Mutations in an antibody Fv directed against a bacterial toxin

The target, a toxin from the Terrabacteria group, has the sequence: MEIFGSARKHGIADLDIAHAVDHAMAAGEQDDGKVVYLGPDRAGNMLEVVSVLRDDGTEIVIHAMWMRRIYETYLPDKGDTDG

The starting binder, an antibody Fv, has the sequence: VH: EVQLVESGGGLVKPGGSLRLSCAASGFDFQFFIMHWVRQTPEKRLEWVATILTFFNTTYFPDSVKGRFTISRDNAKNSLYLQMNSLRAEDTAVYYCARVGLYDGGQDLEEMDVWGQGTTVTVSS VL: DIVMTQTPLSLSVTPGQPASISCKSSQRLLLSNGKILLNWYLQKPGQSPQLLIYYASNRFSGVPDRFSGSGSGTDFTLKISRVEAEDVGVYYCMQDYNLPYTFGGGTKVEIK

The site combines a largely hydrophobic stretch of the toxin's strands (Val36, Val50, His63, Met65, Trp66), the loop residue Arg68 and a helical segment (Arg69, Ile70, Tyr71, Tyr74). The starting design meets it with all three heavy-chain CDR loops, while the light chain reaches Arg69. Binder residues are marked heavy or light, and unmarked residues belong to the target. Numbering runs sequentially along each chain, not by an antibody scheme. All structures and outcomes described here are computed predictions, and none is a laboratory measurement. Each variant is made from, and compared with, the current lead, which is initially the starting design.

1. Heavy Phe31Tyr adds a hydroxyl to a CDR-H1 residue whose ring rests on His63 and whose backbone hydrogen-bonds to Arg68. In this mutant, predicted target binding is preserved, and the starting design remains the lead. Tyrosine keeps both contacts, and heavy Thr53 gains a hydrogen bond to Arg68. The shared aromatic ring probably does the work, with the hydroxyl merely tolerated.

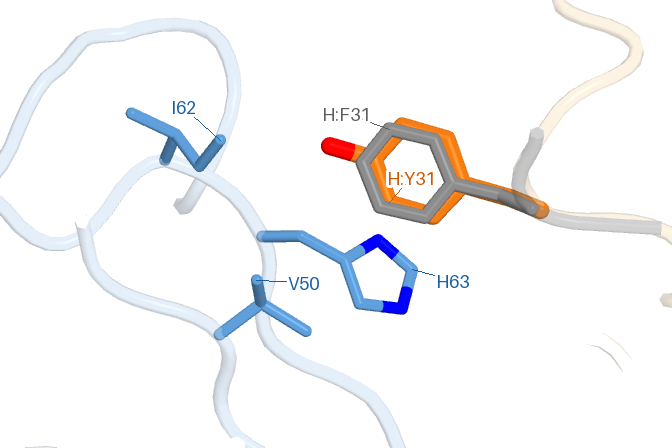
Heavy Phe31Tyr is shown with the old side chain in gray, the new one in orange, and target Val50, Ile62 and His63 in blue. Here and below, any dashes link polar atoms that lie close in one sampled model; the discussion ignores those that don't recur across predictions.

2. Heavy Thr57Tyr enlarges a CDR-H2 residue that both lies against Tyr74 and hydrogen-bonds to it. For this variant, predicted affinity relative to the current lead falls. The new ring still touches Tyr74, but the hydrogen bond is gone and heavy Phe54 no longer packs against Tyr71. Threonine seems to hold its hydroxyl at a distance that the much longer tyrosine cannot reproduce.

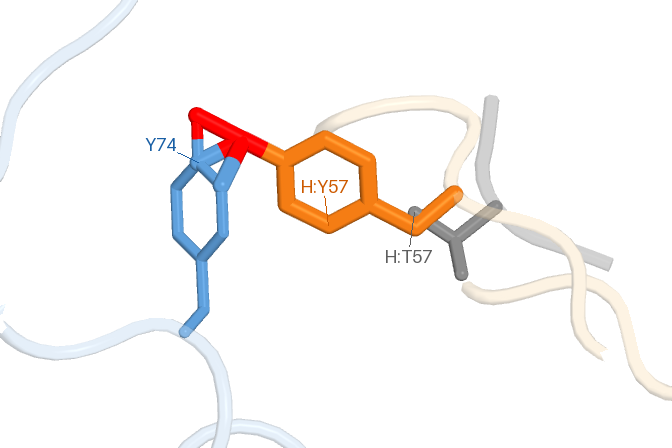
Heavy Thr57Tyr is shown beside target Tyr74.

3. Heavy Gln30Arg replaces a neutral CDR-H1 amide that hydrogen-bonds to Lys34. The computed verdict is that binding is greatly worsened. No reliable bound arrangement emerges, so the arginine's contacts cannot be described. A plausible cause is that a hydrogen-bond acceptor suited to lysine gives way to a positive charge that repels it.

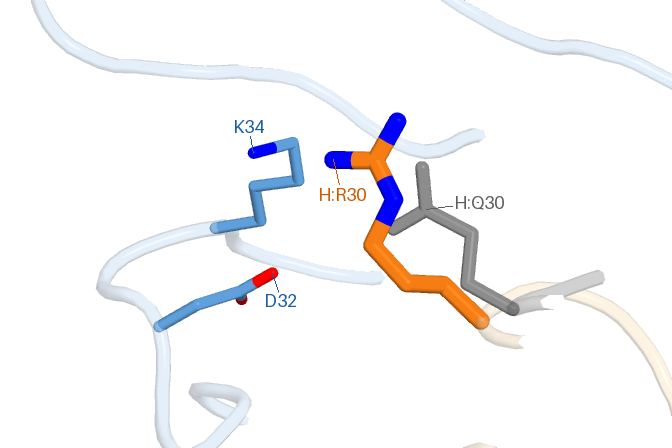
Heavy Gln30Arg is shown with target Asp32 and Lys34.

4. Light Tyr97Leu removes a CDR-L3 ring that only grazes Asp82. Given this mutation, the binder is expected to bind the target about as well as before, and the lead is unchanged. Leucine makes no persistent contact with the toxin, while heavy Thr53 picks up a hydrogen bond to Arg68. The tyrosine apparently contributes little from this peripheral position.

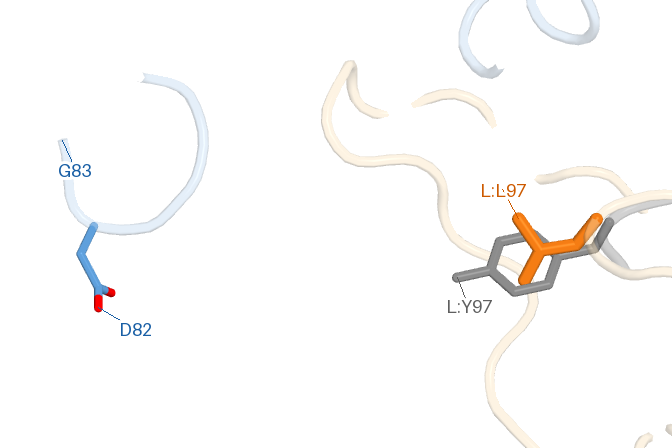
Light Tyr97Leu is shown with target Asp82 and Gly83.

5. Heavy Leu52His alters a CDR-H2 side chain that sits against Ile70, Tyr71 and Tyr74 on the helical segment. In this mutant, predicted binding is sharply diminished. The modelled complex is too uncertain for its contacts to be read. Histidine is flat and polar, and burying it against this hydrophobic face would probably strip water from its nitrogens without offering them new partners.

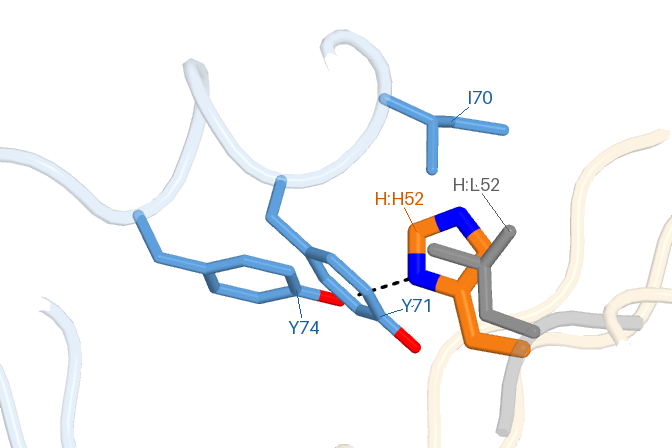
Heavy Leu52His is shown with target Ile70, Tyr71 and Tyr74.

6. Heavy Thr53Ala trims a CDR-H2 residue that hydrogen-bonds to Tyr71 through both its backbone and its side chain. For this variant, predicted affinity rises, and it becomes the current lead. Alanine keeps only the backbone bond, and packing against target Gln30 passes from heavy Phe54 to heavy Phe55. The contacts alone do not explain the gain. Removing a branched side chain may let the loop settle more comfortably, outweighing the lost hydrogen bond.

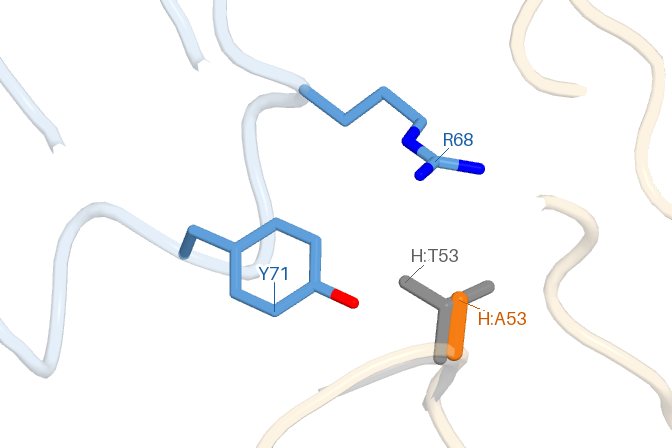
Heavy Thr53Ala is shown with target Arg68 and Tyr71.

7. Heavy Phe31Val removes the CDR-H1 ring, which in the current lead covers Val50, Ile62 and His63. The verdict on predicted binding is that it worsens. Valine retains the backbone hydrogen bond to Arg68 but none of the packing, and heavy Phe54 loses its packing against Tyr71. Since tyrosine is tolerated here, the position appears to need the reach and breadth of an aromatic ring, beyond hydrophobicity alone.

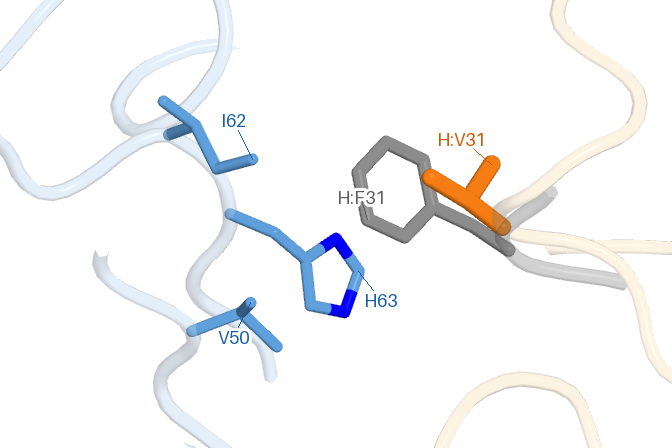
Heavy Phe31Val is shown with target Val50, Ile62 and His63.

8. Heavy Leu52Ile substitutes an isomer for the leucine that now contacts Ile70 and Tyr71. With this mutation, the binder is expected to bind the target less well. Isoleucine touches both residues and also Tyr74, but its neighbours rearrange. Heavy Phe54 shifts its backbone hydrogen bond from Tyr71 to target Gln30, heavy Phe55 loses its own bond to that glutamine while reaching Leu38, and heavy Phe31 leaves Val50. Branching next to the backbone may distort the loop at a cost that the added contacts do not repay.

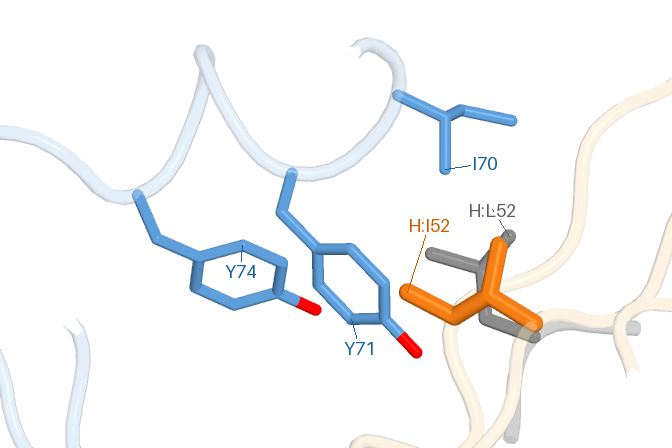
Heavy Leu52Ile is shown with target Ile70, Tyr71 and Tyr74.

9. Heavy Asp107Gln changes a CDR-H3 aspartate that touches Trp66 in the starting design but has no lasting contact in the current lead. In this mutant, predicted binding is greatly enhanced, and the mutation is carried forward alongside heavy Thr53Ala. Glutamine lies against Trp66 and hydrogen-bonds to its backbone, while heavy Tyr102 gains packing with Met65. The likely advantage is a longer, neutral side chain whose amide can donate a hydrogen bond, as a carboxylate cannot.

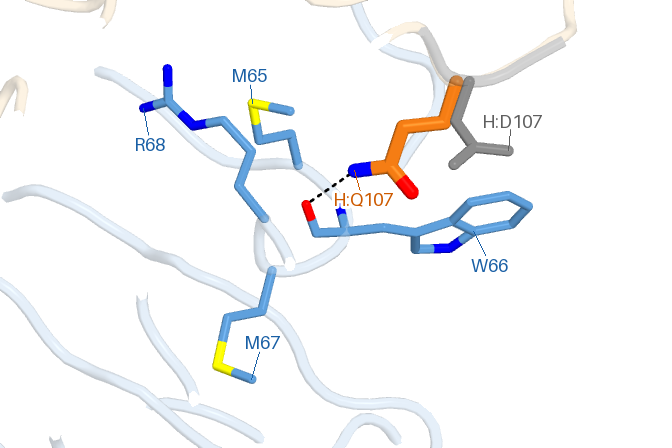
Heavy Asp107Gln is shown with target Met65, Trp66, Met67 and Arg68.

10. Light Leu31Arg puts a positive charge on a CDR-L1 residue that leans on Arg69. For this variant, modelled affinity falls relative to the current lead. The new arginine only brushes Glu72, and light Tyr97 loses a backbone hydrogen bond to Arg69. Heavy Glu109 and heavy Glu110 gain salt bridges to Arg69, and heavy Tyr102 gains packing with Trp66. These additions apparently fail to offset the loss of nonpolar contact with Arg69 and the arrival of a like charge near it.

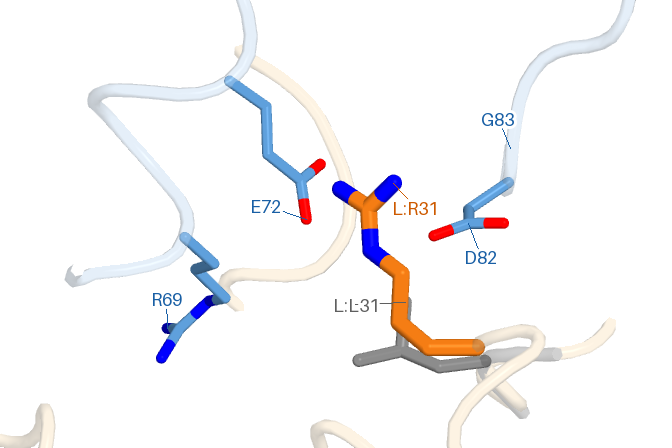
Light Leu31Arg is shown with target Arg69, Glu72, Asp82 and Gly83.

11. Heavy Ala53Pro constrains the CDR-H2 residue whose backbone hydrogen-bonds to Tyr71. The computed verdict is that binding holds steady, so alanine stays in the lead. Proline, which has no backbone amide hydrogen, loses that bond and makes only glancing contact with Arg68 and Tyr71. Its rigidity may compensate, or the bond may simply be worth little.

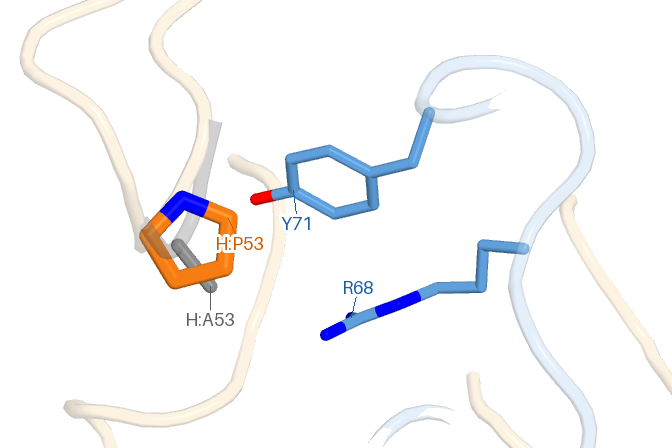
Heavy Ala53Pro is shown with target Arg68 and Tyr71.

12. Heavy Gln107Asn shortens by one methylene the CDR-H3 side chain that rests on Trp66 and bonds to its backbone. Given this mutation, the binder is predicted to bind more weakly. Asparagine keeps the packing but not the hydrogen bond. Taken with the aspartate result, this suggests that a neutral amide is not sufficient and that glutamine's length is needed to reach the target backbone.

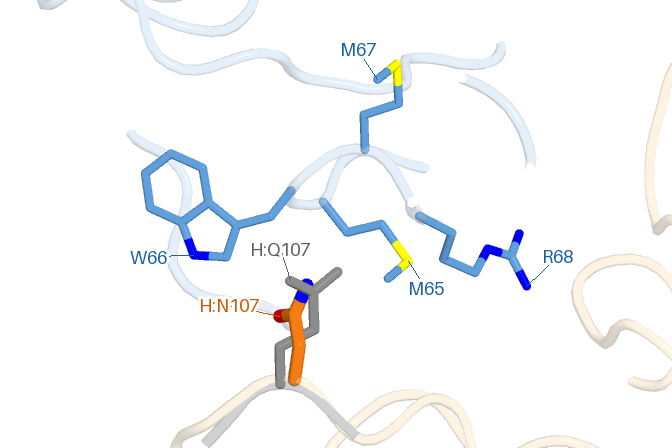
Heavy Gln107Asn is shown with target Met65, Trp66, Met67 and Arg68.

13. Heavy Phe55Met replaces a CDR-H2 ring lodged among target Gln30, Val36, Tyr71 and Tyr74. In this mutant, predicted binding is diminished. Methionine still meets the valine and both tyrosines, but loses the packing and the backbone hydrogen bond to target Gln30. Heavy Phe54 gives up Tyr71 while gaining His63, and heavy Phe31 loses Val50. A rigid ring probably braces the surrounding aromatic cluster better than a flexible chain does.

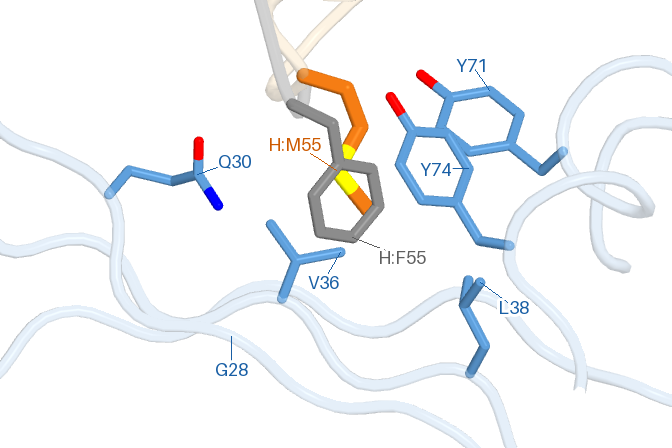
Heavy Phe55Met is shown with target Gly28, Gln30, Val36, Leu38, Tyr71 and Tyr74.

14. Heavy Thr58Lys changes a CDR-H2 residue that has no regular contact with the toxin. For this variant, predicted affinity drops below that of the current lead. Lysine finds no partner either, yet heavy Phe31 leaves Val50, heavy Phe54 trades packing against Tyr71 for His63, and heavy Phe55 loses its backbone bond to target Gln30. The effect seems indirect, perhaps because threonine, which favors extended backbone, helps to support the loop.

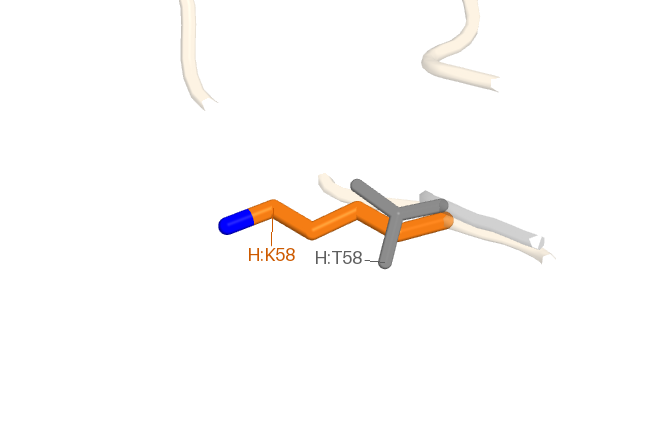
Heavy Thr58Lys is shown alone, with no target residue near enough to be drawn.

15. Heavy Leu52Pro places a compact ring at the CDR-H2 position that contacts Ile70 and Tyr71. The verdict on modelled binding is that it improves, and this variant becomes the current lead. Proline keeps both contacts, heavy Ile33 now reaches Ile70 and heavy Phe55 reaches Leu38, although heavy Asn56 loses its hydrogen bond to Asp31. Proline may fix a favorable loop shape while avoiding both the polarity of histidine and the rearrangement seen with isoleucine.

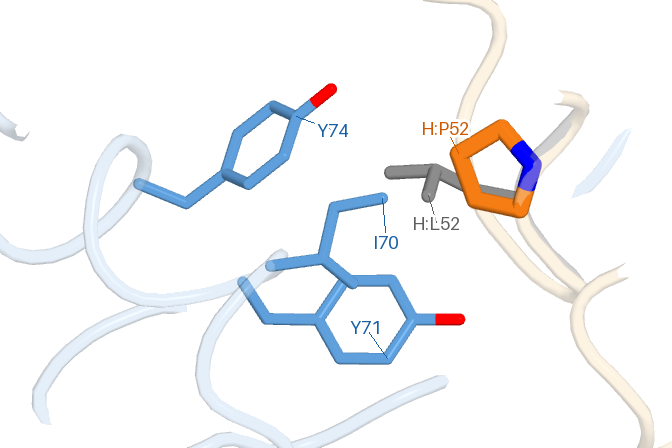
Heavy Leu52Pro is shown with target Ile70, Tyr71 and Tyr74.

16. Light Tyr97Leu is made again in the current lead, where the CDR-L3 tyrosine only skims Arg69 and Gly83. With this mutation, the binder is expected to bind much as before, and the change is not retained. Leucine makes marginal contact with Arg69, which gains packing from heavy Glu109 and a salt bridge from light Asp96. The similar result in both backgrounds suggests that this side chain matters little.

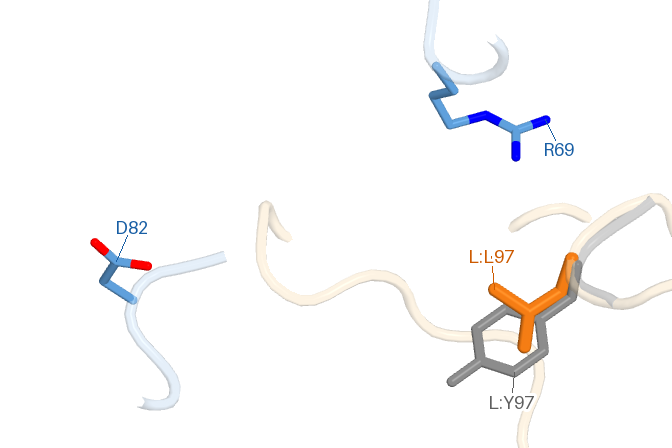
Light Tyr97Leu is shown with target Arg69 and Asp82.

The best design overall is heavy Leu52Pro + Thr53Ala + Asp107Gln, with the light chain unchanged. It is predicted to bind far better than the starting design, and its interface is modelled with confidence. Its sequence is: VH: EVQLVESGGGLVKPGGSLRLSCAASGFDFQFFIMHWVRQTPEKRLEWVATIPAFFNTTYFPDSVKGRFTISRDNAKNSLYLQMNSLRAEDTAVYYCARVGLYDGGQQLEEMDVWGQGTTVTVSS VL: DIVMTQTPLSLSVTPGQPASISCKSSQRLLLSNGKILLNWYLQKPGQSPQLLIYYASNRFSGVPDRFSGSGSGTDFTLKISRVEAEDVGVYYCMQDYNLPYTFGGGTKVEIK

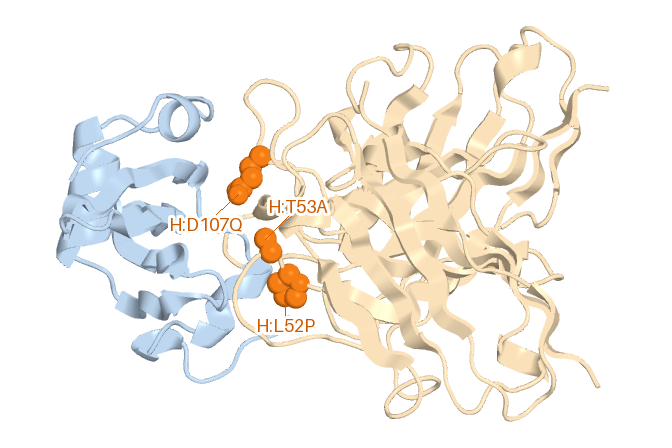
The whole final complex is shown with the target in pale blue, the binder in pale orange, and the side chains of heavy Leu52Pro + Thr53Ala + Asp107Gln as orange spheres.

Against this toxin, the predictions favor an interface carried mainly by the heavy chain. Aromatic rings at heavy 31, 54 and 55 cover the surface running from Val36, Val50 and His63 to Tyr71 and Tyr74, although heavy 54 is not itself varied. Beside them, the predictions prefer compact nonpolar residues, with proline at heavy 52 and alanine at heavy 53. Proline also serves at heavy 53, but is tested only alongside heavy Leu52. The favored polar residues match their partners in length and charge: glutamine at heavy 107 for the Trp66 backbone, glutamine at heavy 30 for Lys34, and threonine at heavy 57 for Tyr74. Leucine at light 31 suits Arg69, while light 97 accepts tyrosine or leucine.

The largest predicted penalties come from arginine at heavy 30 and histidine at heavy 52. The predictions also disfavor losing the rings at heavy 31 or 55, isoleucine at heavy 52, tyrosine at heavy 57, a shorter side chain at heavy 107, arginine at light 31 and lysine at heavy 58. Added contacts alone do not ensure better predicted binding, and a mutation in CDR-H2 is best judged by its effect on the neighbouring aromatic residues as well as by what it touches itself.